Minibinder variants against an HNH nuclease domain-containing protein

The target is an HNH nuclease domain-containing protein from Bacillales.

Target sequence: MHLKTIQIPNGDIYVNYKIYKCDRCGEEIEEAWPRTWIDEEDYCWNCSFIVGNIDGKEFLSCSGFGAANAQAAVRDGEIIVWTSKKPPWELTNSDLRKTKEYRQWRVNVFERDEYTCQHCHQVGGDLNAHHIKPFAEYEDLRYTVSNGLTLCTDCHKKVHSKKK

Starting binder: GKEMKVIIKYNDRWTVYMDVYRERPNSYRVIIYILKNGRLFDTFRYGDVPRKEVAILLELALEYIEEVEQ

Co-folded model of the target and the binder:
Amino acid sequence: MHLKTIQIPNGDIYVNYKIYKCDRCGEEIEEAWPRTWIDEEDYCWNCSFIVGNIDGKEFLSCSGFGAANAQAAVRDGEIIVWTSKKPPWELTNSDLRKTKEYRQWRVNVFERDEYTCQHCHQVGGDLNAHHIKPFAEYEDLRYTVSNGLTLCTDCHKKVHSKKK
Amino acid sequence: GKEMKVIIKYNDRWTVYMDVYRERPNSYRVIIYILKNGRLFDTFRYGDVPRKEVAILLELALEYIEEVEQ
Repeated sequence: MHLKTIQIPNGDIYVNYKIYKCDRCGEEIEEAWPRTWIDEEDYCWNCSFIVGNIDGKEFLSCSGFGAANAQAAVRDGEIIVWTSKKPPWELTNSDLRKTKEYRQWRVNVFERDEYTCQHCHQVGGDLNAHHIKPFAEYEDLRYTVSNGLTLCTDCHKKVHSKKK
Repeated sequence: GKEMKVIIKYNDRWTVYMDVYRERPNSYRVIIYILKNGRLFDTFRYGDVPRKEVAILLELALEYIEEVEQ
């Protein structure tokens, strides 16, 4: 709803400037801010998306979240913005378990190697757990500690560059 | 309640979660979780955040990651 009109400076004069109130959530909406107006009701941009007046692509265009690969949806009255390929609610128990297995493998490799790069002997810093046999080709070795090697970022880059 | 959840996979090492709670008009509670390699690295909590500043807090979290990586 139109809540009030204020005067704001524009050079040497003052101009009228409308303030609306979101009919769903009560947020004040400045005249220059994006909103929707449907069936005599005003909706702030967030509420416009929640009630379905705009889609996720429209929502992201004016939301302040600038990630080019971002996606948005409304679930149970909550706005969810994400950048991963799968939406958070489509993650399976298998997806979650694979993430846990990889993370545990990575830690086990680091602990075996005492957090030391096995090529240059750097202790700590940005370390990577490198698959000796390629991850994609050797599924049975994927989370085996003997197939892991701790490398610092620089040594890890060198190993991947030599495979060309 | 909780109005918005933002999940940014910044790169292969860093993920940022931002939970946004509207407590009253133009007053938000924002919690940012920063994960490094799937583990909680840091947490930032903000109260009484104006609606316009919510997205700025996410930008600051991404800048924090860049500063930590230097």

All structures and binding effects described here are computed predictions, and none has been measured.

Predicted binding affinity following I8V, N37Q and E59Q turns out about unchanged. On the binder's first strand, V8 rests against target T83, which I8 only grazes. Loop residue N37 and helix residue E59 skim the target, at R103 and R106 and at G64 respectively, and neither glutamine finds a lasting partner. Little seems to be gained or lost, and the starting design remains the running best.

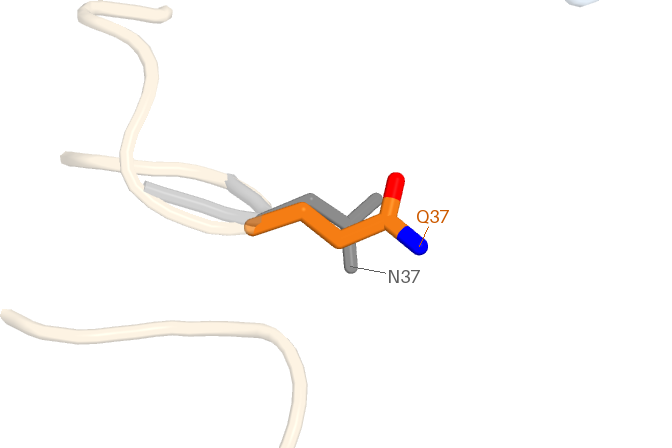
N37Q, with the old binder laid onto the new pose and no target residue near enough to draw; close-ups show old side chains in gray, new ones in orange and target residues in blue. In every panel, a dashed line is a polar contact in that particular model; only those that persist from model to model count as bonds in the text.

Following Y28H, the complex is predicted to show impaired binding. Y28, on the binder's third strand, lies against target E27, while the histidine variant has no reliable pose. The smaller ring may cover the glutamate side chain less well. Y28 stays.

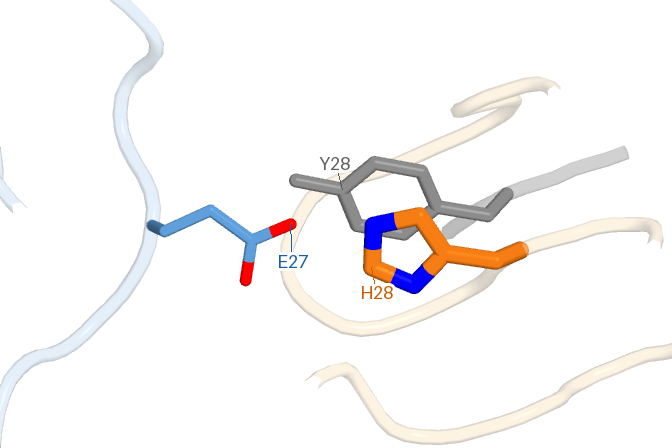
Y28H beside target E27.

For modelled binding, the combination of E3K, K5I and K52E is very harmful. In the running best, binder E3 and K5 pair through their backbones with the target strand carrying I79 and V81, E3 also hydrogen-bonds to target N46, and helix residue K52 brushes target W33. The variant cannot be placed with confidence. Two charge reversals and a lost charge arrive together, so no single swap can be blamed, and all are dropped.

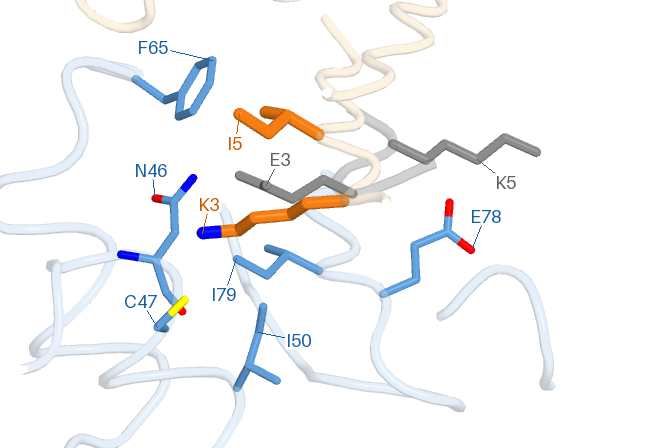
K5I and E3K laid onto the earlier pose, with target N46, I50, F65, E78 and I79 among the residues drawn.

Predicted binding by the E3D variant trails that of the running best by a wide margin. Aspartate keeps the charge but is one methylene shorter, and the hydrogen bond to target N46 and backbone pairing with I79 give way to an uncertain pose. Charge alone is evidently not enough. Side-chain size may matter, as may aspartate's poor fit to β-strands. E3 is retained.

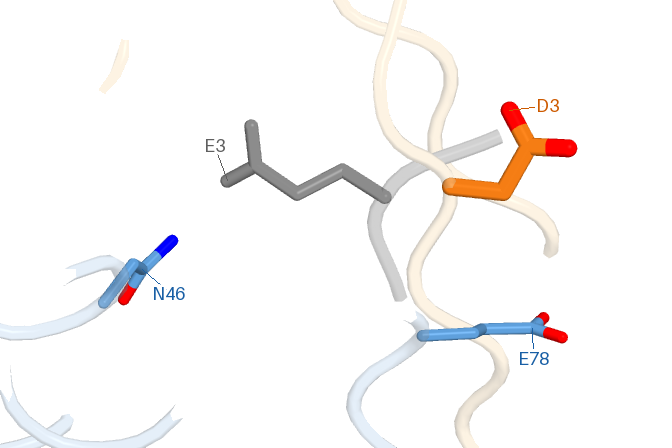
E3D laid onto the earlier pose, near target N46 and E78.

With V6A, K9G and N37H, the binder is predicted to bind far less tightly. Binder V6 sits against target F65 and V81, the backbone of K9 hydrogen-bonds to target T83, and N37 is peripheral. No dependable pose emerges for the variant. Alanine removes hydrophobic bulk and glycine loosens the backbone, either of which could undermine the pairing strand. None is kept.

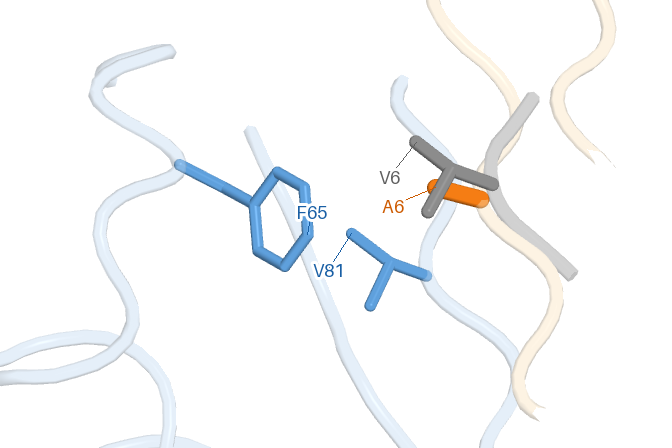
V6A laid onto the earlier pose, with target F65 and V81.

Computed affinity following E3S, I7L and Y28E turns out much lower. The binder gives up the glutamate that reaches target N46, the β-branched isoleucine that lies on target P88, and the ring against target E27. The model leaves the new arrangement unresolved. Repulsion between binder E28 and target E27 is plausible, but its share cannot be separated from the other swaps. The starting design stands.

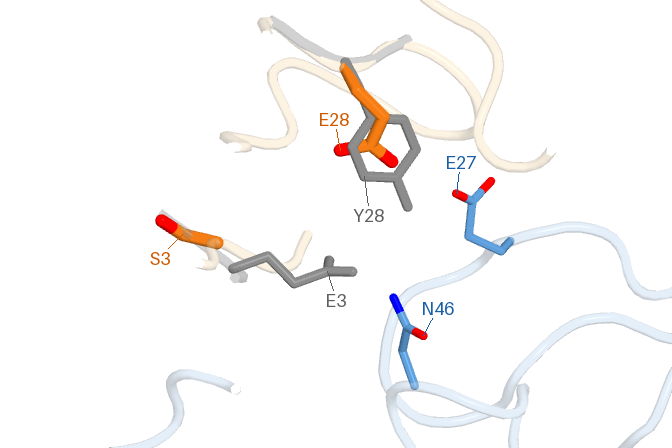
E3S and Y28E laid onto the earlier pose, with target E27 and N46.

Following K2R, the complex shows improved binding in the prediction. Both lysine and arginine, in the loop just before the binder's first strand, lie against target E78 and form a salt bridge with it. The partner is the same, so the gain may come from the flat guanidinium group, which offers a carboxylate more hydrogen-bond donors. This variant becomes the running best.

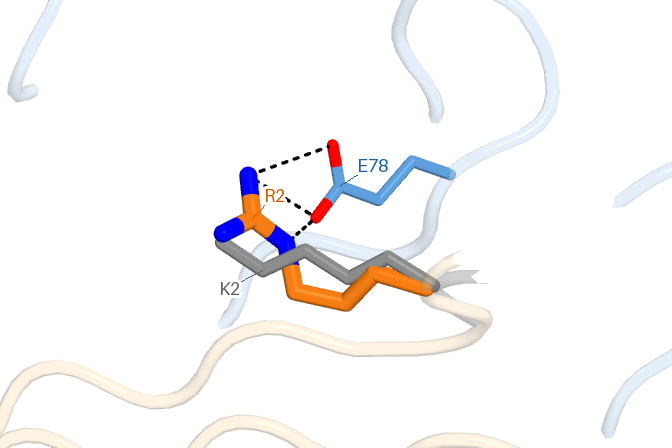
K2R next to target E78.

For predicted binding, M4I, K9D and E59F together are strongly beneficial. The pose shifts. Binder M4 touches target F65 and I79, whereas I4 bears mainly on I79. D9 keeps the backbone hydrogen bond to target T83 and adds a salt bridge to K100, a residue lysine would tend to repel. On the binder's helix, F59 meets target A67 where glutamate has no steady partner, and binder I8 settles onto target T83. A strand-favoring side chain, a complementary charge and extra nonpolar contact could each contribute. All three carry forward in the new running best.

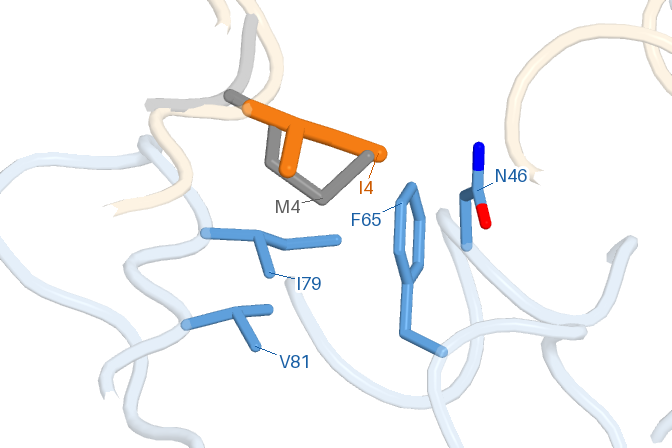
M4I, with the old binder laid onto the new pose, near target N46, F65, I79 and V81.

Modelled binding by the L58F variant trails that of the running best. Either side chain reaches from the binder's helix to target F65. With phenylalanine, binder I8 gains a contact with target A67, but neighboring helix residue A55 loses its hold on F65. The larger ring perhaps props the helix away from this patch. L58 stays.

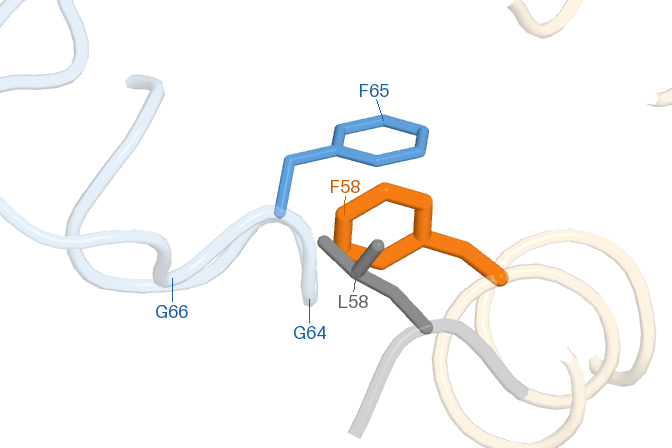
L58F with target G64, F65 and G66.

With G1S, the binder is expected to bind about as tightly as before. Neither residue at the binder's N-terminus makes a lasting target contact, so the added hydroxyl apparently has nothing to engage. The swap is not adopted.

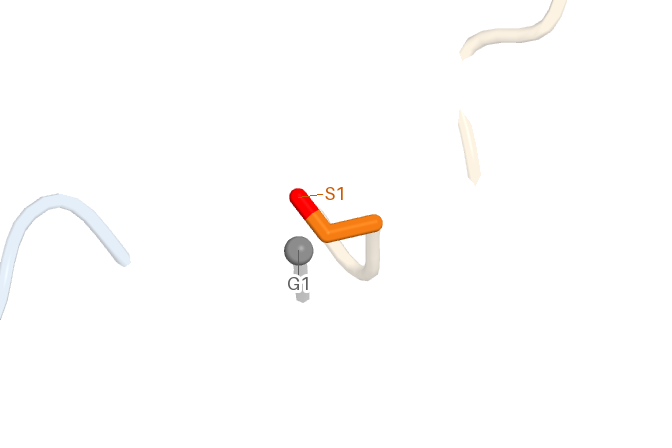
G1S, with no target residue close enough to draw.

Predicted affinity following E3L, K5R and R51Y turns out higher. Binder L3 gives up the hydrogen bond to target N46 but keeps the backbone pairing with I79, and R5 pairs with I79 and V81 just as lysine does. On the helix, R51 lies only against target E27, while Y51 also covers W33 and hydrogen-bonds to the backbone of W45. Elsewhere, binder Y28 gains a hydrogen bond to target E27, and binder D9 loses its salt bridge to K100. Tyrosine's aromatic face and hydroxyl offer the most visible explanation, though its effect is not isolated. The bonds to N46 and K100 both appear dispensable here. This variant is now the running best.

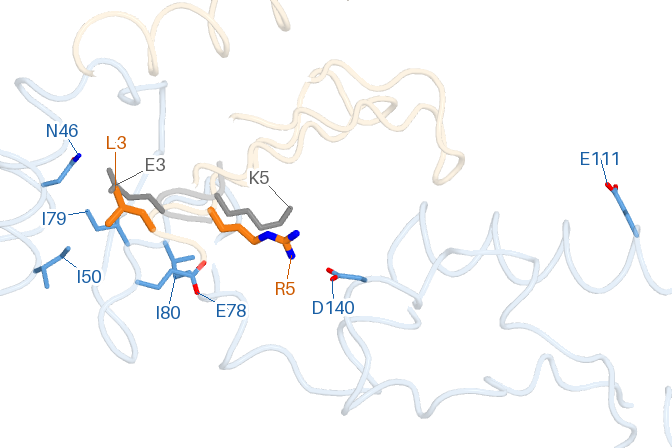
K5R and E3L, with target N46, I50, E78, I79 and I80 among the residues drawn.

Following K52R, the complex shows essentially unchanged binding in the model. Both long, positive side chains extend from the binder's helix to lie on target W33, and they seem to suit the indole ring similarly. Binder L58 slips off target F65 without an evident net cost. K52 is retained.

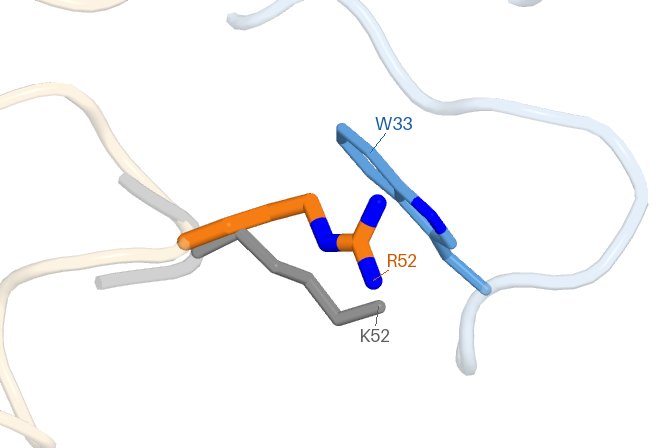
K52R against target W33.

For predicted binding, P25L is of little consequence. Proline and leucine in this binder loop both rest on target G26. Glycine offers little surface, which may be why a longer nonpolar side chain adds nothing clear. P25 stays.

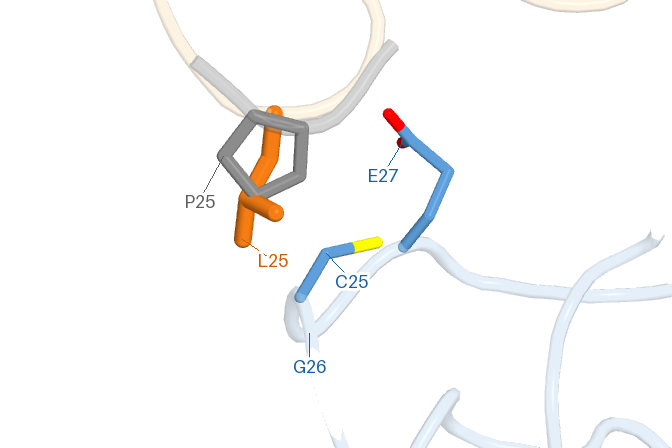
P25L with target C25, G26 and E27.

Computed binding by the R2E, L3A and R22E variant falls far behind that of the running best. Binder R2 forms a salt bridge with target E78. R22, on the binder's second strand, forms another with target E27 and hydrogen-bonds to the backbone of C25. Glutamates at these positions would set like charges against each other, while alanine shrinks position 3 on the pairing strand. The variant has no trustworthy pose, so repulsion is only a likely explanation. All three swaps are discarded.

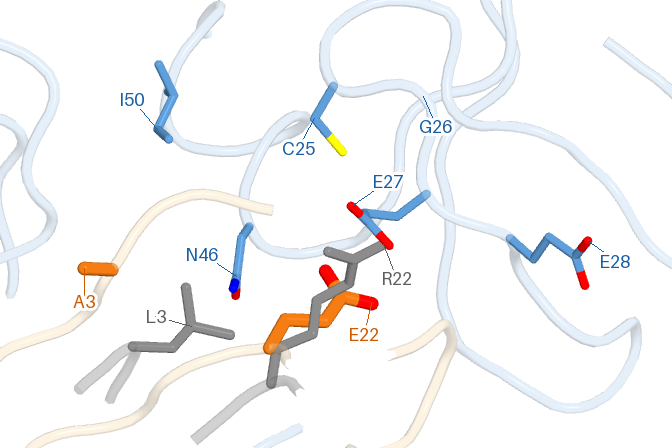
R22E and L3A, with target C25, G26, E27, E28, N46 and I50.

With T15I, P25S and V54P, the binder is predicted to bind roughly as tightly as the running best. Binder S25 trades proline's contact with target G26 for packing on E27 and hydrogen bonds to E27 and the backbone of E28. I15, on the second strand, just reaches target R103, and helix position 54 only skims target F65 with either residue. Meanwhile, binder I8 and L58 lose their contacts with target T83 and F65. The gains and losses may cancel, and nothing carries forward.

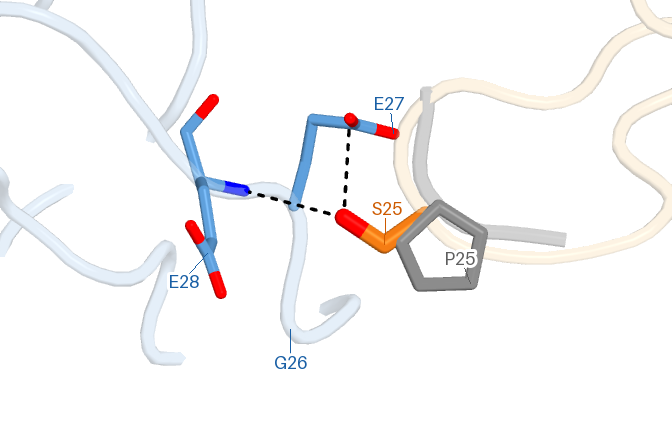
P25S with target G26, E27 and E28.

Modelled affinity following R2N, V6A and I7V turns out lower. Binder N2 still hydrogen-bonds to target E78 but cannot form a salt bridge. A6 keeps target F65 and loses V81, and V7 keeps its backbone pairing but no longer reaches target W82 or P88. The pose shifts, and binder P25 and A55 come away from target G26 and F65. Backbone pairing alone seems unable to make up for three smaller side chains. The running best is unchanged.

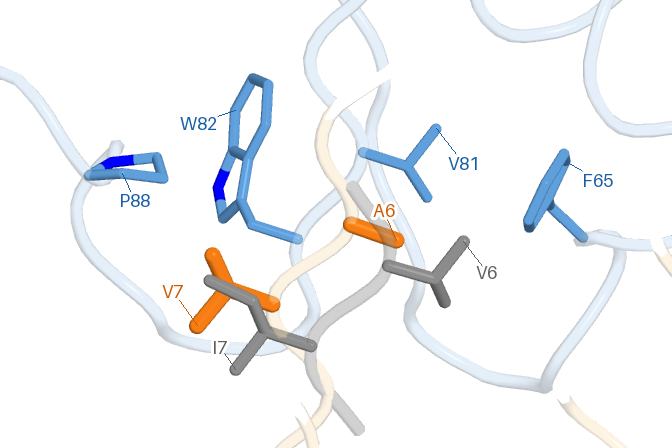
I7V and V6A with target F65, V81, W82 and P88.

Following L3E, D9E and D42E, the complex is predicted to show about the same binding. Binder E3 restores the hydrogen bond to target N46, and E9 keeps the backbone bond to T83 while adding contact with S84. Position 42, on the binder's fourth strand, has no steady partner either way, and binder Y51 picks up target C44. The extra contacts bring no clear advantage, which suggests that glutamate and leucine both serve at position 3. These swaps are left out.

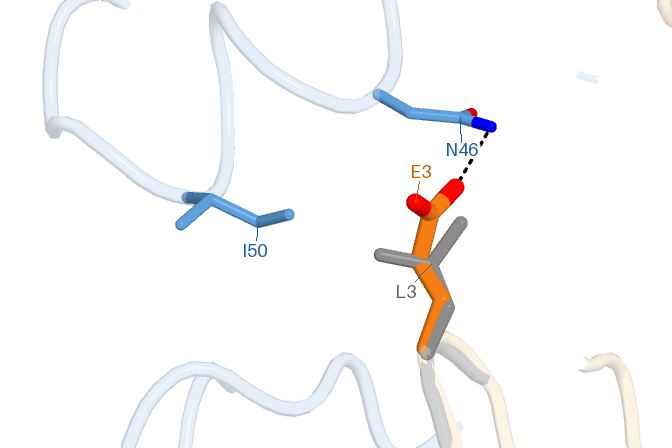
L3E, with the old binder laid onto the new pose, near target N46 and I50.

For computed binding, L3E, P25T and V54L together are very harmful. Binder E3 again hydrogen-bonds to target N46, T25 only brushes target G26, E27 and E28, and L54 presses on target F65, which valine hardly meets. Binder Y51 gains a hydrogen bond to N46 but leaves W33, and binder N37 bonds to target R106. Binder I8 and L58 lose T83 and F65. Since L3E is tolerated in the previous variant, suspicion falls on the other two swaps, perhaps through crowding by L54, but the contacts do not fully explain so large a drop. None is adopted.

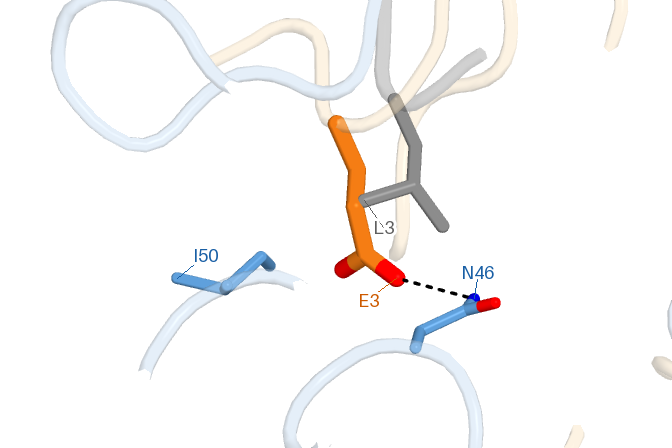
L3E with target N46 and I50.

The best design overall carries K2R, E3L, M4I, K5R, K9D, R51Y and E59F. It is predicted to bind far better than the starting design, with a confidently modelled interface.

Final binder: GRLIRVIIDYNDRWTVYMDVYRERPNSYRVIIYILKNGRLFDTFRYGDVPYKEVAILLFLALEYIEEVEQ

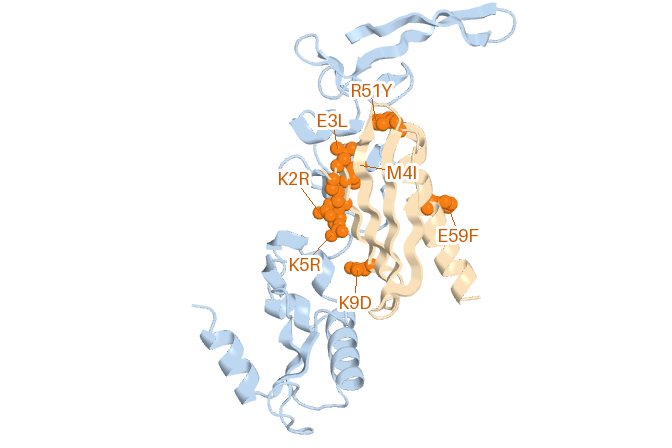
The whole final complex, with the target in pale blue, the binder in pale orange and the side chains that differ from the start as orange spheres.

The predictions favor a binder whose first strand pairs along target I79, V81 and T83. They favor β-branched hydrophobic residues at binder positions 4, 6 and 7, large enough to cover target F65, I79, V81, W82 and P88. Binder M18, A55 and L58 complete the cover of F65, with leucine preferred to phenylalanine at 58. Position 3 accepts leucine or glutamate, while every variant with a smaller residue or lysine there fares badly, although only aspartate is tested alone. Position 9 accepts either acidic residue.

Around that strand, the models favor arginine at binder position 2 for target E78, and arginine at 22 and tyrosine at 28 for target E27. Tyrosine at 51 and lysine or arginine at 52 suit target W33, and F59 belongs to a favorable set of swaps without a steady contact in the final model. Position 1 and, within limits, position 25 are tolerant. The predictions argue against acidic residues facing target E27 or E78, smaller or more flexible residues along the pairing strand, and extra helix bulk against target F65.